The target is a TNase-like domain-containing protein: MYTYSVKVTRIVDGDTVDVDIDLGFGMSYRKQRVRMMGIDTPESRTRNLEEKFYGKASKAHLVEKLKDQKVKLVSHDKGKFGRILGELFIGDNPVSVNQQMIDEFHAVPYFGQSKDDTEQGHLWNKQALNEQGIIYQPK

The starting nanobody, numbered sequentially, is: QVQLVESGGGLVQVGGSLRLSCVVSGSVYSLYIMGWYRQAPGKRREMVADIYSNGRAWYAGSVKGRFTISRDNAKKTSYLQMNNVKPEDTGVYYCRLGSFRDYWGQGTQVTVSS

Folding the sequences together gives this model.
Amino acid sequence: MYTYSVKVTRIVDGDTVDVDIDLGFGMSYRKQRVRMMGIDTPESRTRNLEEKFYGKASKAHLVEKLKDQKVKLVSHDKGKFGRILGELFIGDNPVSVNQQMIDEFHAVPYFGQSKDDTEQGHLWNKQALNEQGIIYQPK
Amino acid sequence: QVQLVESGGGLVQVGGSLRLSCVVSGSVYSLYIMGWYRQAPGKRREMVADIYSNGRAWYAGSVKGRFTISRDNAKKTSYLQMNNVKPEDTGVYYCRLGSFRDYWGQGTQVTVSS
Repeated sequence: MYTYSVKVTRIVDGDTVDVDIDLGFGMSYRKQRVRMMGIDTPESRTRNLEEKFYGKASKAHLVEKLKDQKVKLVSHDKGKFGRILGELFIGDNPVSVNQQMIDEFHAVPYFGQSKDDTEQGHLWNKQALNEQGIIYQPK
Repeated sequence: QVQLVESGGGLVQVGGSLRLSCVVSGSVYSLYIMGWYRQAPGKRREMVADIYSNGRAWYAGSVKGRFTISRDNAKKTSYLQMNNVKPEDTGVYYCRLGSFRDYWGQGTQVTVSS
């Protein structure tokens, strides 16, 4: 487990970012893809229009949270397909951005449990977002 | 190493109440989901209750309305309040933590007697 200062270069999805990792000594690993560990967000690039709406909402929420912030990456291991699995932190806040996404109704906890369990969490998130005025309205 | 230590198990009369506690210790950053599962003799382990870091909780149908899961994030602790217990609630109760992987406690025995 390692902690790095990073520069977020792109928000790919509500649970995936690209970063440049500061290795010290003027060295960095550029364009490293980080899968935010322990969470699942709705897909922002799907043909399911309702899911896409909430996926774009999660992505936009993550963009705003990370904007102009000092971000640290806690890396646990390489994930499936070579992506880094990690947790993101802002400044000295001990609560990860991963957990904040859950707390703010844009992600559910995910550790390989069944689809039914995660669907219930996403339904609760949708209801909470609807109460905040974030509502999918089909044409 | 992450350790989950259950306490509060024991003997309880039908219709009575019992409160289980689970304390998480060790090197763990996040407590995304905490839960309680149980196993009766001759049966498979089953979910009793799970609770997200944001306080959202869900329950097995057999315990809904009788059991309440709660958590104290600062103390890294979850609680299962068991009210109006029935003989079928007898079993070993296991604490669960979802962090960077799933962790399980060693279990605490609950026995409901008439």

All structures and binding effects here, however plausible, are computed rather than measured.

The first design makes Ser30Thr in CDR1, where the serine hydrogen-bonds to target Glu87. With it in place, the binder is predicted to bind far worse. No reliable pose emerges, though threonine's branching may crowd the loop. The starting sequence remains the baseline, the best design so far.

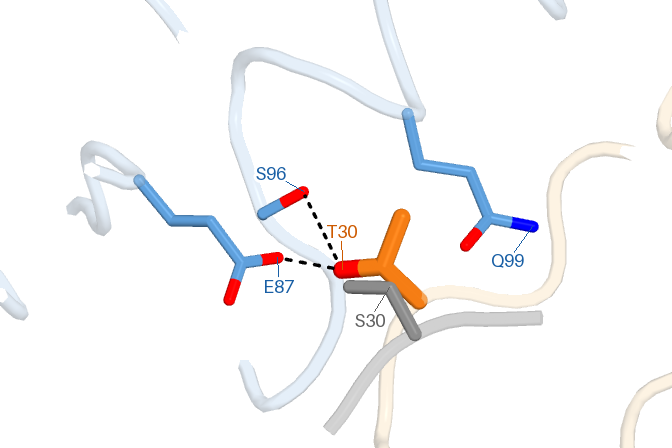
Ser30Thr with target Glu87, Ser96 and Gln99, showing the old side chain in gray, the new in orange and the target in blue. These views use one predicted model apiece and draw its polar contacts as dashes; the text follows the consensus of the predictions, so the two can differ.

Next come Trp58Phe in CDR2 and Gly98Leu in CDR3. The tryptophan rests on target Trp124, and the glycine grazes target Phe111. The computed verdict is greatly improved binding, and both substitutions join the baseline. Phe58 lies against the target helix at Gln120 and Gly121, while Leu98 brushes target Phe111 and Gln113. The smaller ring may fit the helix better, but either substitution could be responsible.

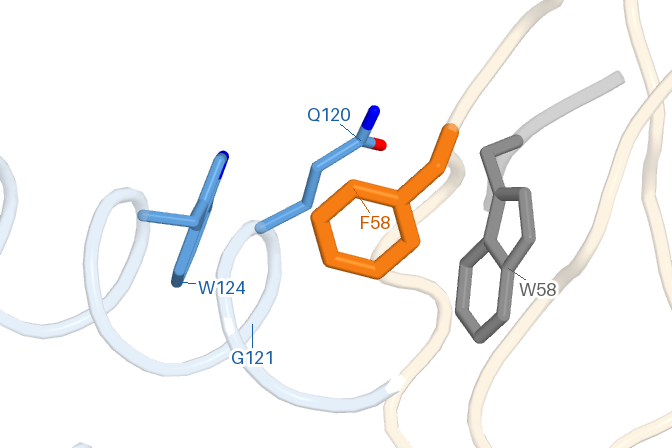
Trp58Phe with target Gln120, Gly121 and Trp124.

Tyr32Trp enlarges a CDR1 residue that now only skims target Phe111. Predicted affinity falls sharply from the baseline. The complex cannot be modelled confidently, and so light a contact does not explain the loss. Perhaps the loop cannot accommodate an indole.

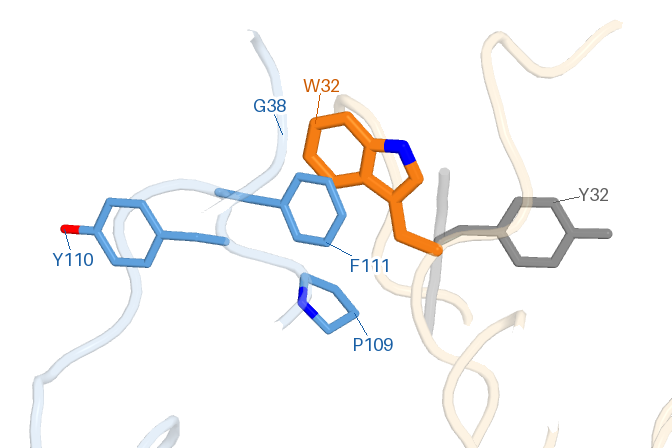
Tyr32Trp overlaid on the earlier pose, with target Gly38, Pro109 and Phe111.

Leu31Ile in CDR1 is paired with Arg56Tyr in CDR2. The leucine contacts target Gly38, Gln99 and Phe111, and the arginine lies on target Trp124. This variant is expected to bind on par with the baseline, which stays. Ile31 trades the packing for a backbone hydrogen bond to target Gln99, while Tyr56 covers target Gln120, Gly121 and Trp124. A loss and a gain may cancel.

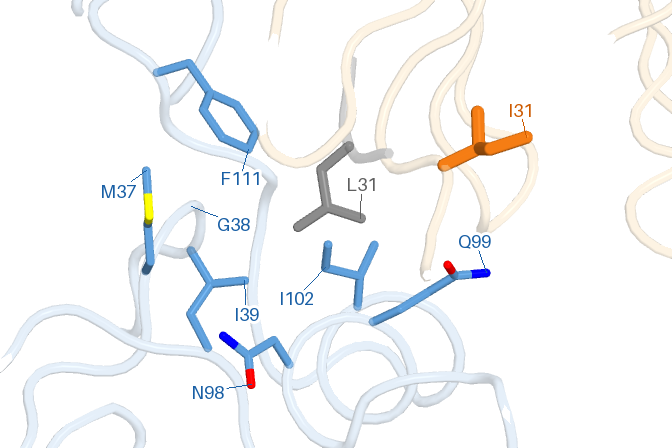
Leu31Ile with target Gly38, Gln99 and Phe111.

Tyr29Phe and Ile33Leu both alter CDR1. The tyrosine sits against target Met37, Glu87 and Phe111, hydrogen-bonding to the glutamate, and the isoleucine meets target Pro109 and Phe111. In their presence, modelled binding appears greatly diminished. Phe29 only grazes target Pro94, and Leu33 keeps just the proline contact. The pair seems to unseat the loop, though this design cannot separate their effects.

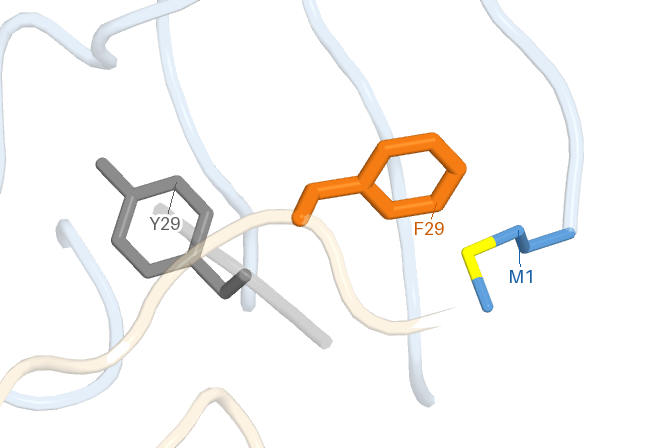
Tyr29Phe with target Met1, the old binder overlaid on the new pose.

Ser99Tyr replaces a CDR3 serine in faint contact with target Phe111. With tyrosine there, the binder is predicted to bind worse. Tyr99 leans on target Glu87 and hydrogen-bonds to it, while binder Tyr52 loses target Val108. Making room for the ring may cost more than the bond returns.

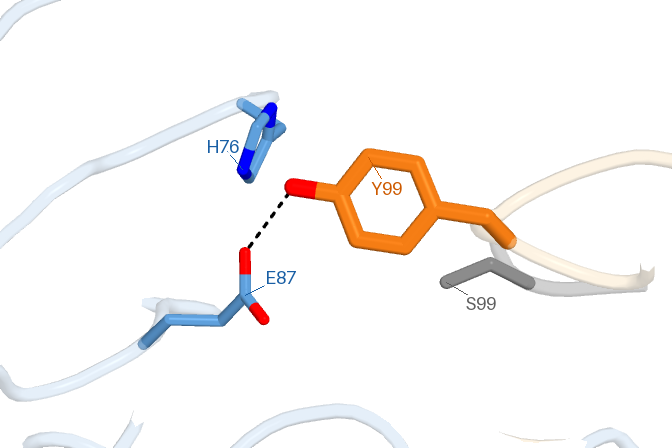
Ser99Tyr with target His76 and Glu87, the old binder overlaid on the new pose.

Ser53Thr in CDR2 comes with Phe100Tyr in CDR3. The serine hydrogen-bonds to target Gln99, and the phenylalanine nestles against target Met37, Gly38 and Phe111. The predicted verdict is reduced binding. Thr53 adds a hydrogen bond to target Asp103 and some packing, but Tyr100 exchanges target Gly38 and Phe111 for His76. Losing that snug ring contact may outweigh the gains.

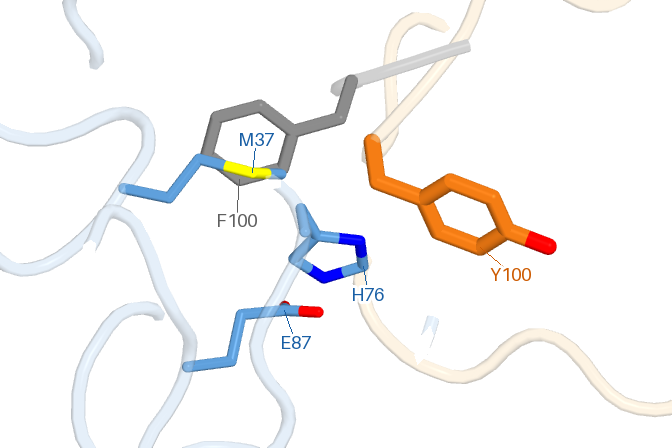
Phe100Tyr with target Met37, His76 and Glu87, the old binder overlaid on the new pose.

Asn54Ile and Phe58Met both change CDR2. The asparagine hydrogen-bonds to the backbone of target Ile102 and touches Asp103, while the ring lies on target Gln120 and Gly121. Computed affinity decreases steeply, with no dependable pose. Isoleucine cannot make that side-chain bond and methionine lacks a flat face, so either could contribute.

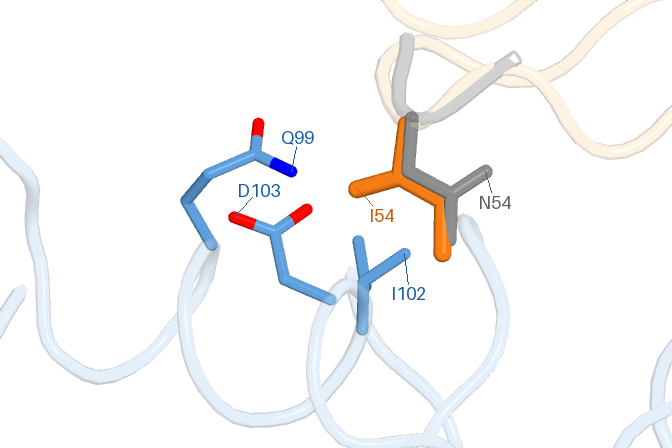
Asn54Ile overlaid on the earlier pose, with target Gln99, Ile102 and Asp103.

Leu31Val shortens the side chain on target Gly38, Gln99 and Phe111, while Leu98Met replaces the one brushing target Phe111 and Gln113. The variant is expected to bind more weakly than the baseline. Met98 settles onto target Phe111, but Val31 makes only a backbone hydrogen bond to target Gln99. Lost CDR1 packing is a plausible cause, though not isolated here.

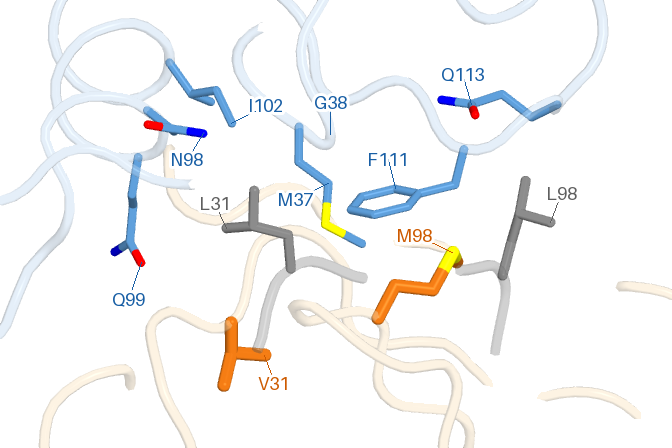
Leu31Val and Leu98Met with target Gly38, Gln99, Phe111 and Gln113.

Leu98Phe alone changes that light CDR3 contact with target Phe111 and Gln113. In its presence, predicted binding appears essentially unaffected, and leucine stays. The ring meets both residues more fully, suggesting that extra contact here is worth little.

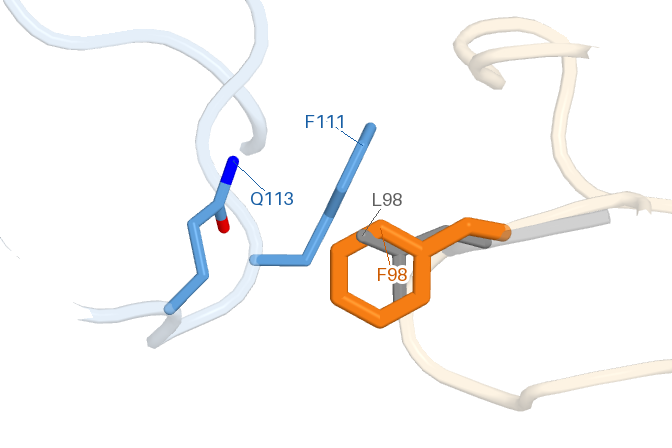
Leu98Phe with target Phe111 and Gln113.

Tyr29Asn is combined with Ser99Tyr. The old tyrosine engages target Met37, Glu87 and Phe111, the last of which the serine just reaches. With both in place, the binder is predicted to bind far worse. Tyr99 again bonds to target Glu87, while Asn29 merely skims target Phe89 and Pro94. The drop exceeds that of Ser99Tyr alone, suggesting that the ring at position 29 matters.

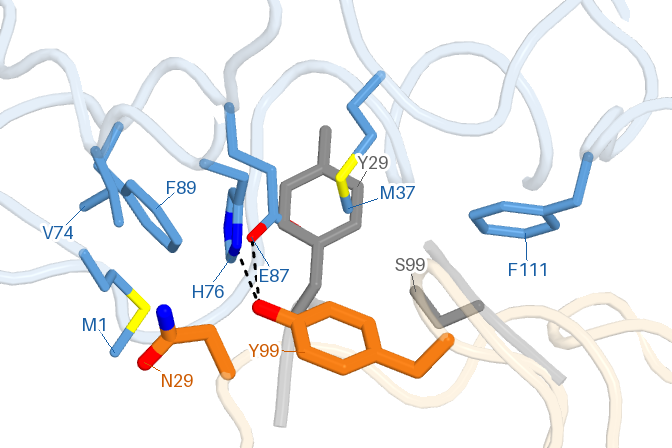
Tyr29Asn and Ser99Tyr with target Met37, Glu87 and Phe111, the old binder overlaid on the new pose.

Leu31Ala trims the CDR1 leucine lying against target Gly38, Gln99 and Phe111. The computed verdict is reduced binding. Ala31 offers only a backbone hydrogen bond to target Gln99, as isoleucine and valine do. Leucine's reach and shape probably suit this spot, and new hydrogen bonds elsewhere do not compensate.

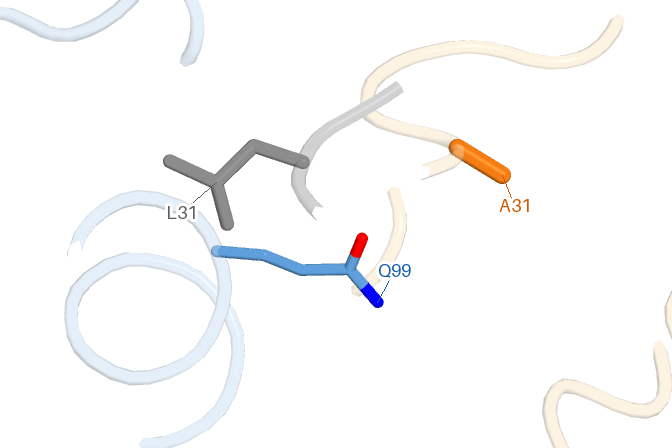
Leu31Ala with target Gln99, the old binder overlaid on the new pose.

Leu31Val returns alongside Phe100Glu. Both old residues touch target Gly38 and Phe111, with the leucine also on Gln99 and the phenylalanine on Met37. Predicted affinity drops far below the baseline, and no trustworthy pose is found. The earlier valine design suffers less, so placing a charge on this largely nonpolar patch is the likelier source of the extra loss.

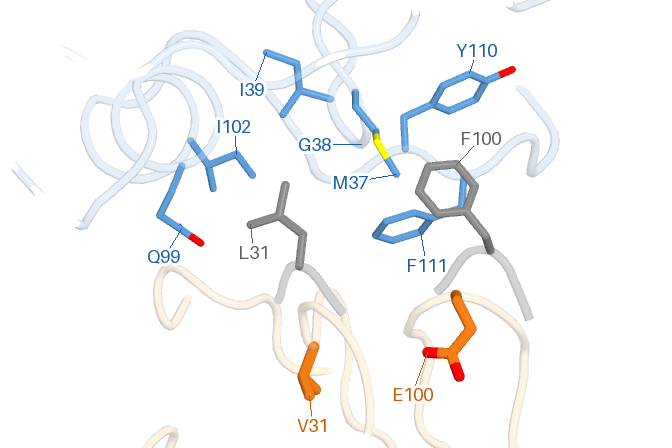
Phe100Glu and Leu31Val overlaid on the earlier pose, with target Met37, Gly38, Gln99 and Phe111.

Tyr29Phe now comes alone, removing the hydroxyl that bonds to target Glu87 from the ring beside target Met37 and Phe111. This variant is expected to bind more strongly and becomes the baseline. Phe29 keeps all three neighbours and adds target His76. In CDR2, Asn54 gains a hydrogen bond to target Asp103, and Arg56 reaches target Phe105 and the Ile102 backbone. Ring packing apparently matters more than the hydroxyl, and the earlier paired loss now points to Ile33Leu, alone or in combination.

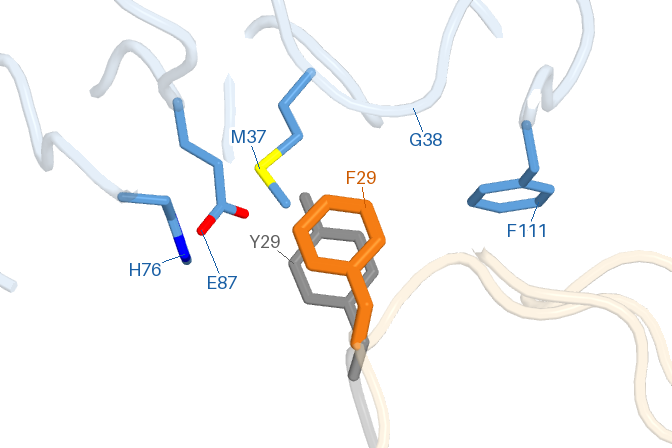
Tyr29Phe with target Met37, His76, Glu87 and Phe111.

Ser53Arg and Phe100Leu replace a serine bonded to target Gln99 and a ring resting on target Met37 and Phe111. In their presence, modelled binding appears about the same, and neither is kept. Arg53 only brushes the glutamine, while Leu100 preserves both nonpolar contacts. Hydrophobic bulk may suffice at position 100, although new CDR1 contacts could mask a cost.

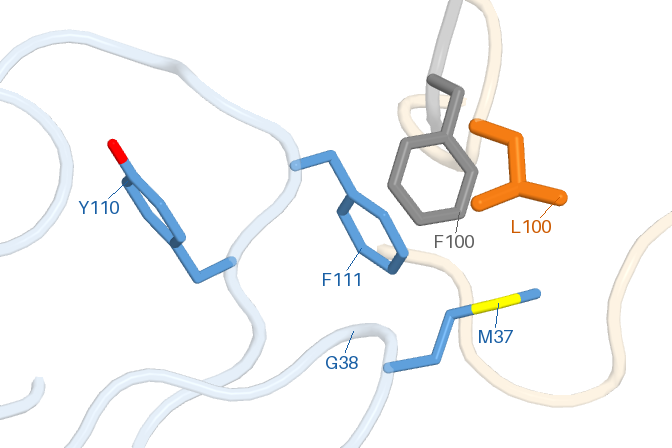
Phe100Leu with target Met37, Gly38 and Phe111.

Ser30Arg lengthens a CDR1 residue that now scarcely meets target Glu87. With arginine in place, the binder is predicted to bind about as well, so the baseline stands. Arg30 forms a salt bridge with that glutamate, perhaps offset by the cost of desolvating and ordering a long side chain.

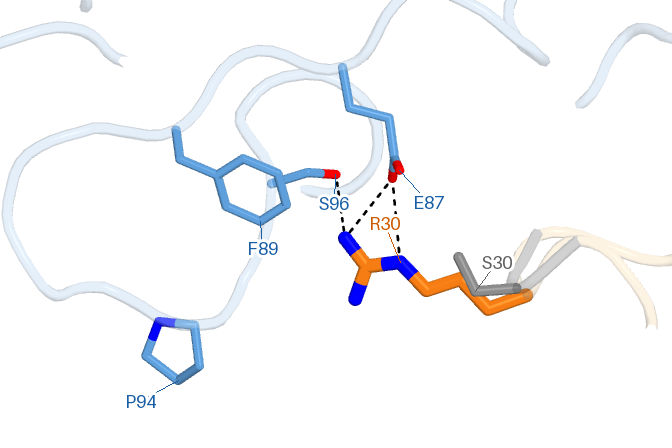
Ser30Arg with target Glu87, Phe89, Pro94 and Ser96.

Tyr52Asn removes a CDR2 ring that lies on target Pro109. The predicted verdict is greatly reduced binding. Asn52 still touches the proline, but binder Asn54 and Arg56 lose their hydrogen bonds to target Asp103 and Ile102. Aromatic rings pair well with proline, and this one may also position the rest of the loop.

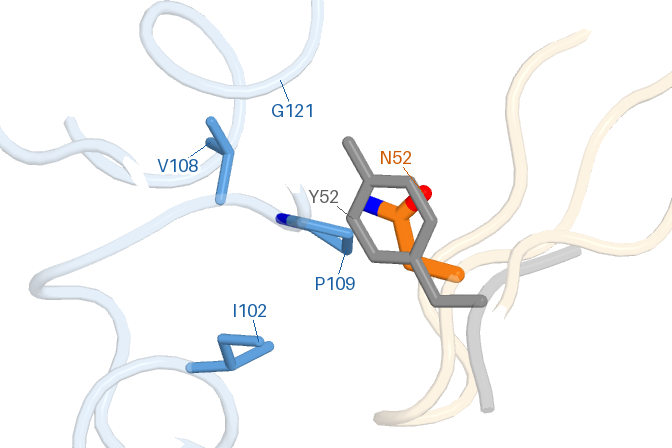
Tyr52Asn with target Ile102, Val108 and Pro109.

Phe29Arg puts a charge where the CDR1 ring meets target Met37, His76, Glu87 and Phe111. Computed affinity decreases sharply from the baseline. The pose shifts, Arg29 lies against target Phe89 instead, and CDR2 loses hydrogen bonds. Despite the nearby glutamate, this site seems to prefer a ring.

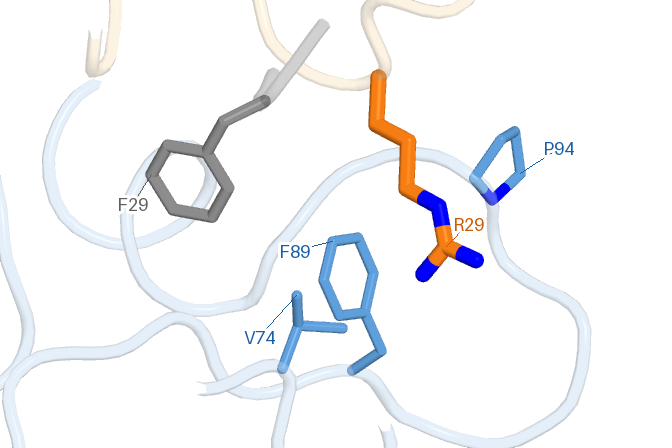
Phe29Arg with target Val74, Phe89 and Pro94, the old binder overlaid on the new pose.

The best design overall carries Tyr29Phe, Trp58Phe and Gly98Leu, has a confidently modelled interface, and is predicted to bind far better than the start: QVQLVESGGGLVQVGGSLRLSCVVSGSVFSLYIMGWYRQAPGKRREMVADIYSNGRAFYAGSVKGRFTISRDNAKKTSYLQMNNVKPEDTGVYYCRLLSFRDYWGQGTQVTVSS

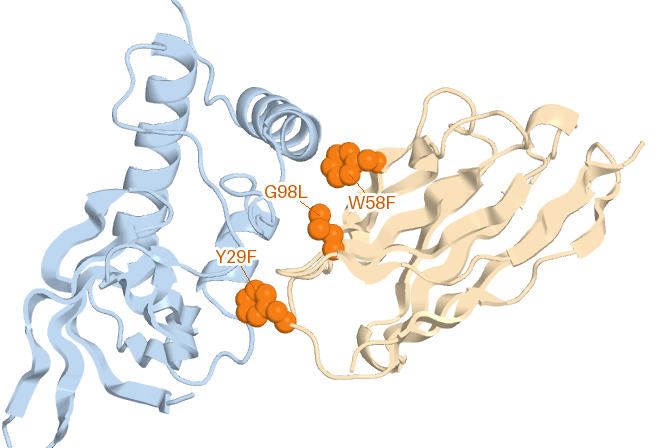
The final complex, with the target pale blue, the binder pale orange and the substituted side chains as orange spheres.

Against this target, the predictions favor well-fitted hydrophobic side chains over its Met37, Gly38, Pro109 and Phe111. On the binder, that means phenylalanine at 29, leucine at 31, probably isoleucine at 33, tyrosine at 52, and phenylalanine or possibly leucine at 100. They also favor binder Phe58 on the helix bearing target Gly121 and Trp124, together with Leu98, where phenylalanine does about as well. Polar residues at binder positions 53, 54 and 56 supply hydrogen bonds to target Gln99, Ile102, Asp103 and Asn125, with 53 and 56 appearing open to some variation.

The predictions disfavor polar replacements for the binder's rings at 29 and 52, as well as threonine at 30, tryptophan at 32 and tyrosine at 99. Paired designs also caution against glutamate or tyrosine at 100, and against combining Asn54Ile with Phe58Met. New bonds to target Glu87 bring no predicted gain, so preserving the nonpolar fit comes first.